# Editing a minibinder against a Kangiellaceae metal-binding protein

The target is a metal-binding protein from Kangiellaceae.

Target sequence, possibly a single domain: MCQCPELAEILLGDDEIISSSPQHPLRGFDEVDWNPSQWACLNQCPECGQLWHIDIAKGNQIGICVKVVDQAAWQKLDTTYARVDLMVQKHGGLTFETCKWRQCNKNCVKGLAFCPEHAYFEMDIKA

Starting binder sequence: LSLYIRRRADRAAREIHKYMPGKSVEELVENVLDPGNEVFLAELHKVPLKIRREVPRTQELVENQ

In silico complex, binder last:
Amino acid sequence: MCQCPELAEILLGDDEIISSSPQHPLRGFDEVDWNPSQWACLNQCPECGQLWHIDIAKGNQIGICVKVVDQAAWQKLDTTYARVDLMVQKHGGLTFETCKWRQCNKNCVKGLAFCPEHAYFEMDIKA
Amino acid sequence: LSLYIRRRADRAAREIHKYMPGKSVEELVENVLDPGNEVFLAELHKVPLKIRREVPRTQELVENQ
Repeated sequence: MCQCPELAEILLGDDEIISSSPQHPLRGFDEVDWNPSQWACLNQCPECGQLWHIDIAKGNQIGICVKVVDQAAWQKLDTTYARVDLMVQKHGGLTFETCKWRQCNKNCVKGLAFCPEHAYFEMDIKA
Repeated sequence: LSLYIRRRADRAAREIHKYMPGKSVEELVENVLDPGNEVFLAELHKVPLKIRREVPRTQELVENQ
């Protein structure tokens, strides 16, 4: 019995972590598609058929795995904000302090002087 | 391009050649170093993932000229 129904929609990890971890819940899935634009593959659980977008390992960037409902649209999946959310989560969430970026009124990421978007996109804080 | 990137491209091309023997190693090196070759990038589906990881990404090619 697979673990797919019990797993979150978005998981930390990439193809390298999956392949190097014998007990990883996504281990042994079948590759059914390839997205060279995002450097990602689409894998399918052989037990329940759940589709997963799997990042291919890339340097120091946080990789993700994402449940996919519609294979026909999976290559248009925008994972950018999932990655922003994971960066925020790794820092411990948001505070009530206001982002220091000019004319920004959003809350800061914990430990940072910037909101999630400015931290991620302008200050290049990707993890 | 740096010697590091060229050596990576050569190593990747030699591994890819085992799965695409209809192209020469020299042609594959040119494909690997061409970030706009969408046909070749899509064909990498034929190649095991551990070898695909060795292909330089577009960002690396731009930054390591």

Every structure and binding outcome below comes from computation, with nothing measured in an experiment.

Mutant 1. With the starting binder as the parent sequence, what follows from changing Arg52 to Lys in its fourth helix? Result: The mutant is predicted to bind more weakly. Arg52 forms a salt bridge with target Glu31 and lies against target Trp34, whereas the lysine mutant cannot be placed reliably on the target. Lysine keeps the charge, so arginine's longer reach or flat guanidinium group probably matters.

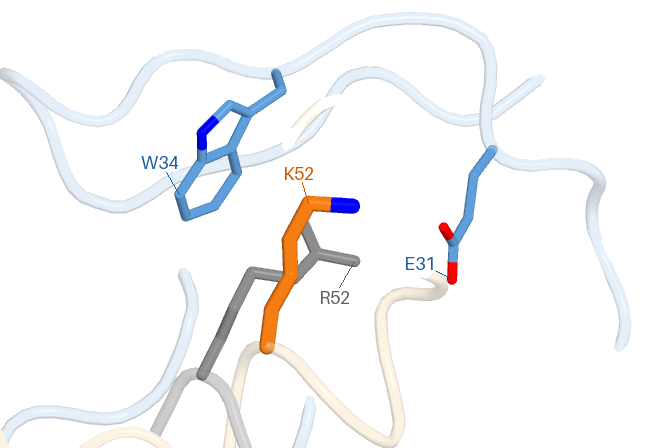
Arg52 to Lys beside target Glu31 and Trp34, with the old side chain gray, the new one orange and target residues blue. These views use one predicted model apiece and draw its polar contacts as dashes; the text goes by what most predictions agree on, which may be fewer bonds.

Mutant 2. What does Leu44 to His do in the binder's third helix? Result: The predicted effect is negative. Leu44 rests against target Trp34 and Trp39, and with histidine the binding arrangement becomes uncertain. A polar ring may be a poor substitute for a hydrophobic side chain beside these tryptophans.

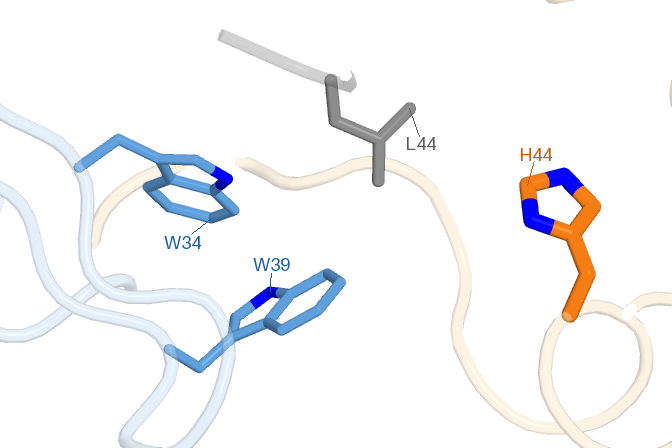
Leu44 to His, overlaid on the parent's pose, with target Trp34 and Trp39.

Mutant 3. How does the binder respond to Leu49 to Arg in the fourth helix? Result: It is predicted to bind much more tightly. Leucine touches target Asp15 and Ile56. Arginine keeps both contacts, reaches target Glu31 and Cys41, and forms salt bridges with Asp15 and Glu31. Placing a positive charge between these acids probably explains the gain. Elsewhere, binder Arg52 gains a backbone hydrogen bond with target Trp39, binder His45 loses contact with target Asp33, and binder Arg57 loses its hydrogen bond to the backbone of target Ala57. This mutant becomes the parent sequence.

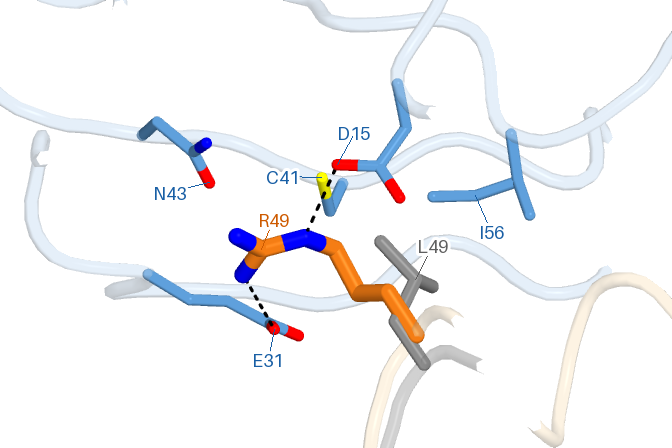
Leu49 to Arg among target Asp15, Glu31, Cys41, Asn43 and Ile56.

Mutant 4. What happens when Leu41 to Asn and Leu44 to Ala are combined in the third helix? Result: Predicted binding is much weaker. Binder Leu41 makes a backbone hydrogen bond with target Trp34 and touches target Pro36 and Trp39, while Leu44 covers both tryptophans. The mutant has no dependable placement. Lost hydrophobic contact is a likely cause, though the two edits cannot be separated.

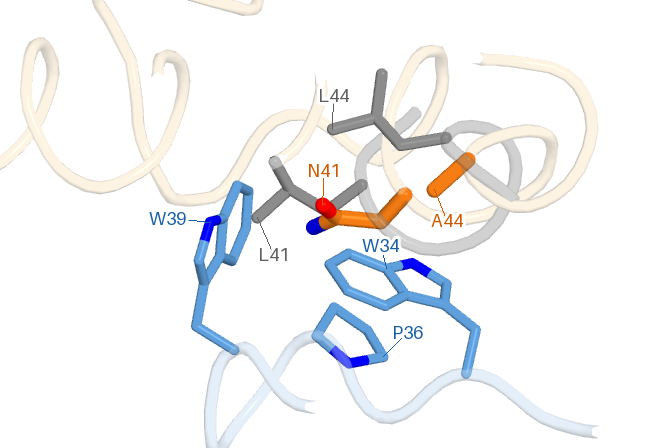
Leu41 to Asn and Leu44 to Ala, overlaid on the parent's pose, with target Trp34, Pro36 and Trp39.

Mutant 5. What is the effect of His45 to Phe, also in the third helix? Result: The predicted effect is strongly negative. His45 leans on target Trp34, but phenylalanine leaves the complex poorly defined. An aromatic ring alone seems insufficient, and histidine's smaller size or polarity may be important.

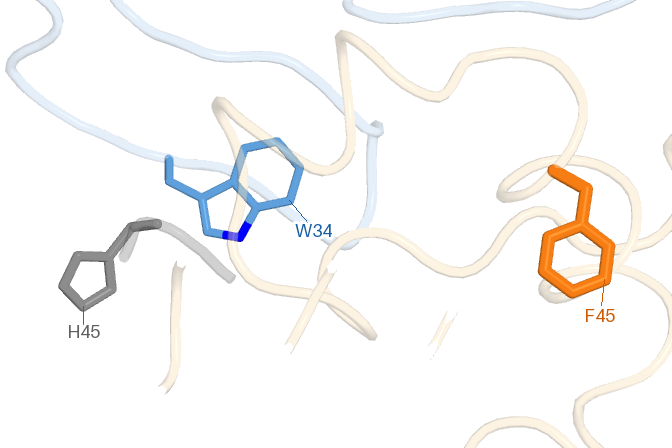
His45 to Phe, overlaid on the parent's pose, with target Trp34.

Mutant 6. How does Leu44 to Phe compare with the parent sequence? Result: It is predicted to bind far more weakly. Leucine's contacts with target Trp34 and Trp39 give way to an uncertain arrangement. Since phenylalanine is also hydrophobic, this site appears to select for size and shape as well.

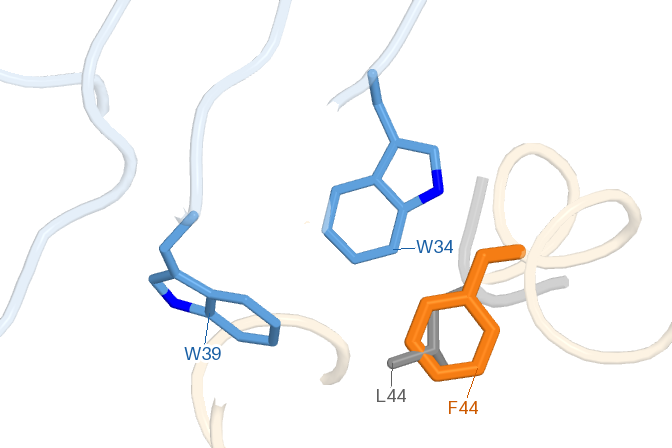
Leu44 to Phe beside target Trp34 and Trp39.

Mutant 7. What comes of Arg53 to Gln in the fourth helix? Result: Modelled binding weakens sharply. Arg53 forms a salt bridge with target Asp15 and touches target Glu16 and Ile56, while glutamine retains only the Ile56 contact. Binder Arg52 also loses its backbone hydrogen bond with target Trp39. A neutral amide presumably cannot replace arginine against this acidic patch.

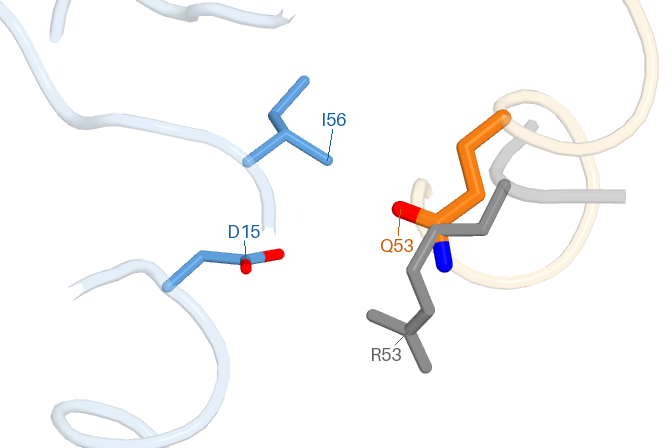
Arg53 to Gln, with the parent overlaid on the new pose, near target Asp15 and Ile56.

Mutant 8. What does Val55 to Met do in the same helix? Result: Predicted binding is about the same, and the parent sequence keeps valine. Both side chains contact target Trp39, suggesting that a longer hydrophobic residue fits here but adds little.

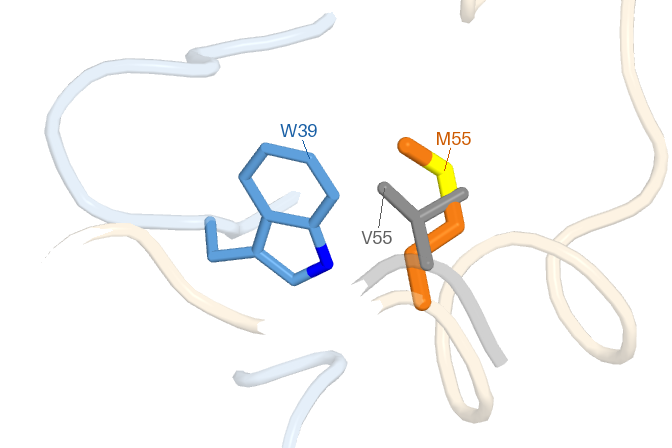
Val55 to Met beside target Trp39.

Mutant 9. How does the pairing of Leu41 to Ile with Arg49 to Lys fare? Result: The mutant is predicted to bind much more weakly. Isoleucine preserves leucine's interactions with target Trp34, Pro36 and Trp39. Lysine touches the same residues as arginine and keeps the salt bridge to target Asp15, but loses the one to target Glu31. Its compact charged tip may be unable to span both acids, although the isoleucine edit could also contribute.

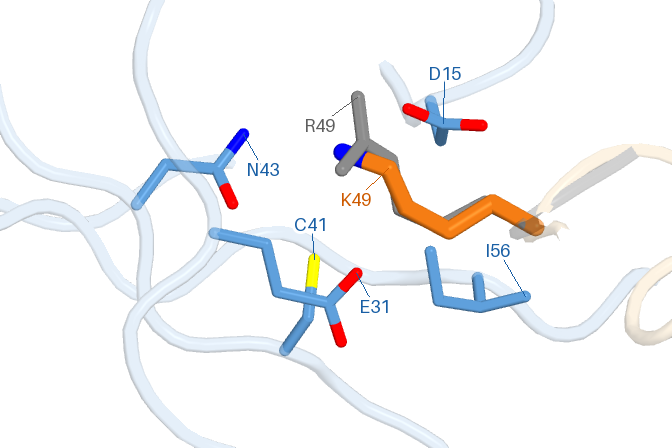
Arg49 to Lys among target Asp15, Glu31, Cys41, Asn43 and Ile56.

Mutant 10. What follows from Arg53 to His? Result: The predicted effect is large and negative. Arginine pairs with target Asp15, whereas the histidine mutant yields no trustworthy arrangement. Histidine is shorter and mostly uncharged at neutral pH, so it is unlikely to sustain that salt bridge.

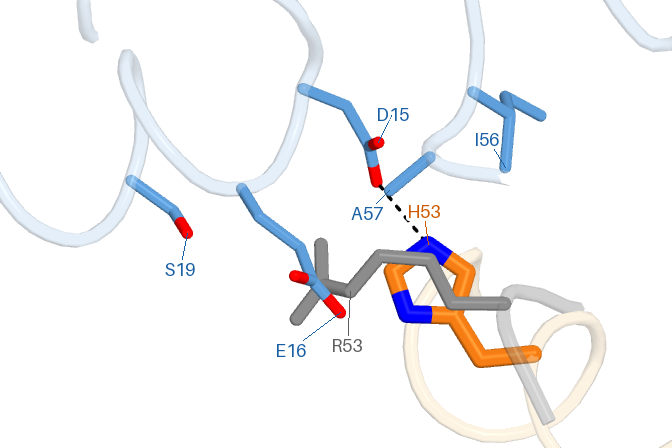
Arg53 to His near target Asp15, Glu16 and Ile56.

Mutant 11. What happens if His45 to Tyr accompanies Arg53 to Lys? Result: The binder is expected to bind far more weakly. In the parent sequence, His45 meets target Trp34 and Arg53 pairs with target Asp15, but the mutant's contacts cannot be assigned with confidence. Tyrosine may be too bulky, or lysine too short despite its charge. Neither edit is tested alone.

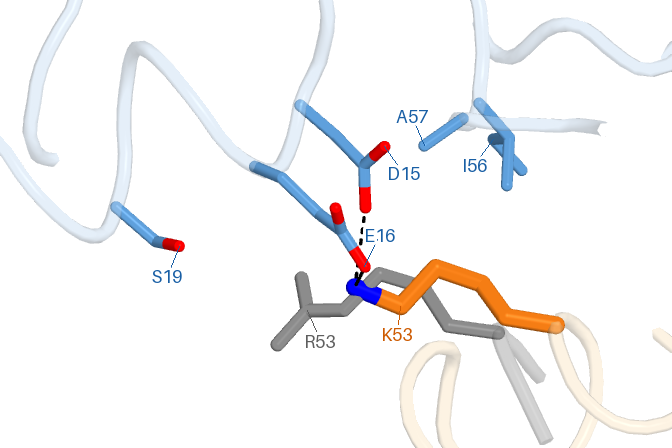
Arg53 to Lys near target Asp15, Glu16 and Ile56.

Mutant 12. How does the binder respond to Arg53 to Gly? Result: Predicted binding falls steeply. Glycine has no side chain to offer target Asp15, Glu16 or Ile56, and the binder's position becomes uncertain. It may also loosen the helix, but the glutamine and histidine mutants point to the missing salt bridge as a shared cause.

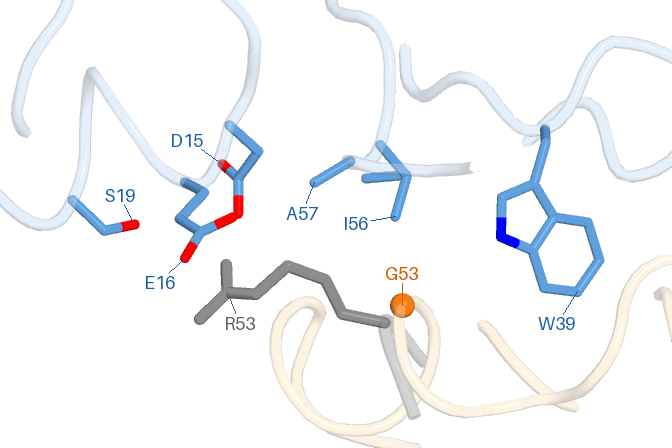
Arg53 to Gly near target Asp15, Glu16, Trp39 and Ile56.

Mutant 13. What is the effect of Leu41 to Phe together with Arg57 to Met in the fourth helix? Result: The mutant is predicted to bind more weakly. Phenylalanine keeps the backbone hydrogen bond with target Trp34 and the contact with target Trp39, but no longer touches target Pro36. Methionine lies against Trp39 as arginine does and removes a positive charge near target Lys58. A poorer fit of the ring might outweigh that relief, but the separate effects are unknown.

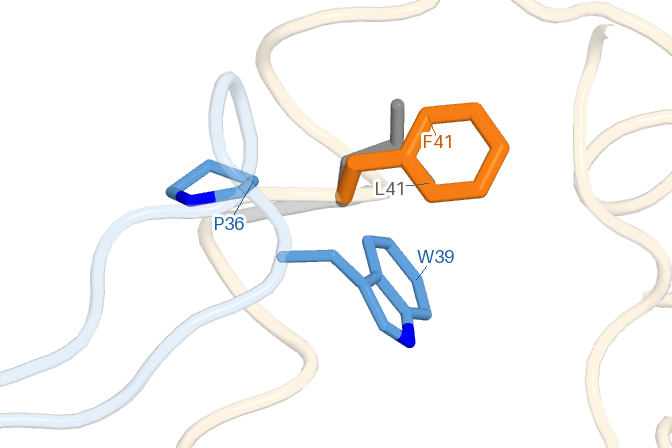
Leu41 to Phe beside target Pro36 and Trp39.

Mutant 14. What does Leu44 to Gly do? Result: Its predicted effect is strongly negative. The side chain covering target Trp34 and Trp39 is gone, and no reliable complex emerges. Taken with the other replacements here, this suggests that leucine's particular size and shape suit the tryptophans.

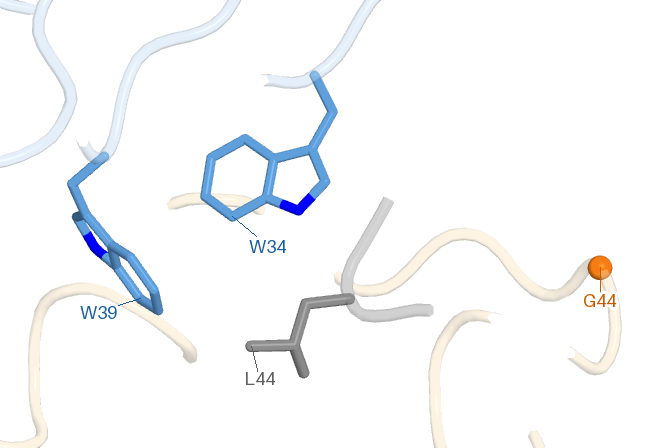
Leu44 to Gly, overlaid on the parent's pose, with target Trp34 and Trp39.

Mutant 15. What comes of Ala42 to Val in the third helix, combined with Arg49 to Ser? Result: Computed binding is much weaker. Ala42 only grazes target Trp34 and Pro36, while Arg49 bridges target Asp15 and Glu31. The mutant's placement is unresolved. Short, neutral serine cannot make those salt bridges and is the likelier cause, though crowding by valine cannot be excluded.

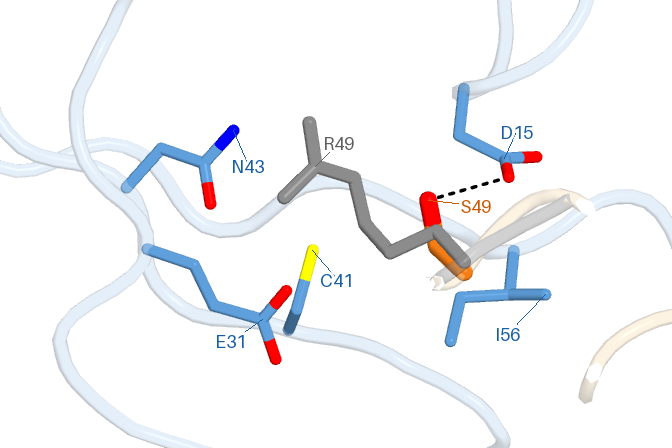
Arg49 to Ser among target Asp15, Glu31, Cys41, Asn43 and Ile56.

Mutant 16. How does the pairing of Ala42 to Asp with Arg57 to Ile fare? Result: The mutant is predicted to bind more tightly. Aspartate, like alanine, hardly reaches target Trp34 and Pro36. Arg57 touches target Trp39 but sits near the like charge of target Lys58, whereas isoleucine makes no consistent target contact. Binder Pro56 now meets Trp39, and binder Arg52 loses its backbone hydrogen bond with that residue. Reduced repulsion is a plausible explanation, although neither edit can be credited alone. Both enter the parent sequence.

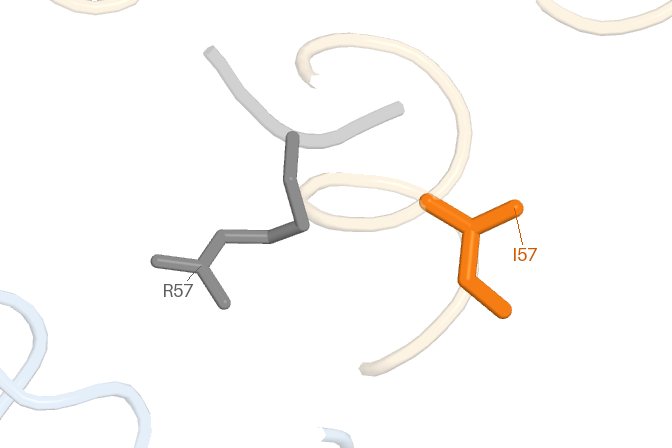
Arg57 to Ile, with the parent overlaid on the new pose and no target residue near enough to draw.

Mutant 17. What follows from Gly36 to Asn in a binder loop? Result: The predicted effect is roughly neutral, so glycine stays. Neither residue has a lasting contact with the target, which probably explains the indifference.

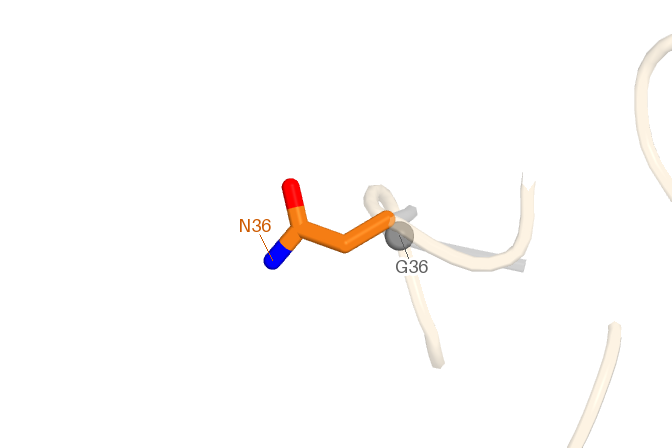
Gly36 to Asn, with no target residue near enough to draw.

Mutant 18. What does Pro56 to Ala do in the binder's fourth helix? Result: The predicted effect is positive, and the edit is kept. Both residues touch target Trp39, while binder Leu41 loses contact with target Pro36 and binder Arg53 with target Ile56. These contacts do not explain the gain. One possibility is a steadier helix, since alanine supplies the backbone NH that proline lacks.

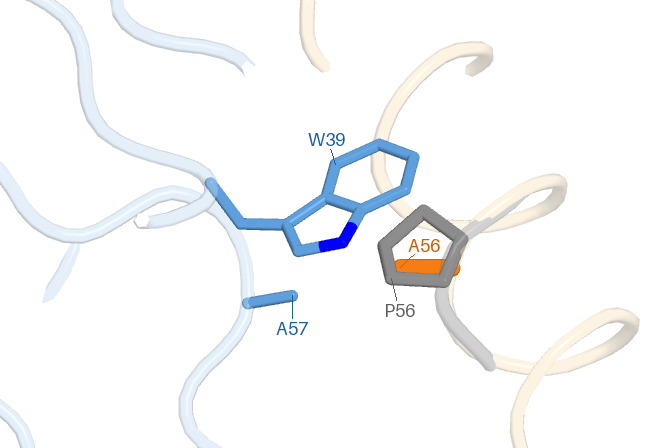
Pro56 to Ala beside target Trp39 and Ala57.

The best design overall carries Ala42 to Asp, Leu49 to Arg, Pro56 to Ala and Arg57 to Ile, and is predicted to bind much more tightly than the starting binder.

Final binder sequence: LSLYIRRRADRAAREIHKYMPGKSVEELVENVLDPGNEVFLDELHKVPRKIRREVAITQELVENQ

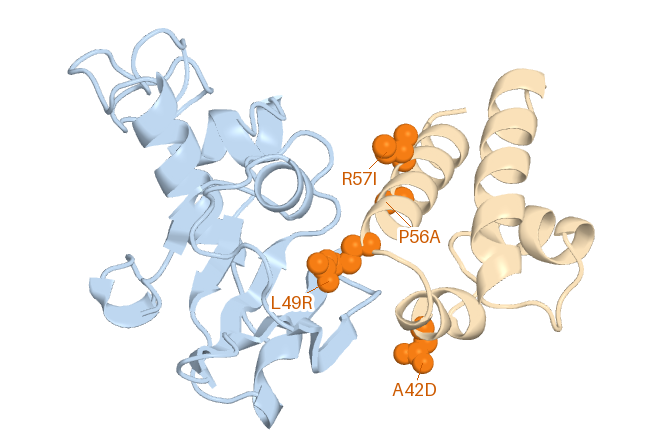
The final complex, with the target pale blue, the binder pale orange and side chains that differ from the start as orange spheres.

The predictions favor a binder that meets the target's acidic residues with arginines. Binder Arg49 spans target Asp15 and Glu31, Arg52 pairs with Glu31, and Arg53 pairs with Asp15. Against target Trp34 and Trp39, they favor leucines at binder positions 41 and 44, histidine at 45, and a hydrophobic residue such as valine or methionine at 55. Alanine is preferred to proline at binder position 56, while aspartate at 42 and isoleucine at 57 are supported only as a pair.

The predictions argue against replacing any of the three arginines, even with lysine, though that swap is isolated only at position 52. They also disfavor rings or very small residues at binder position 44 and larger rings at 45. Every replacement at 41 accompanies weaker predicted binding, but always alongside another edit. More tentatively, they favor keeping positive charge away from target Lys58.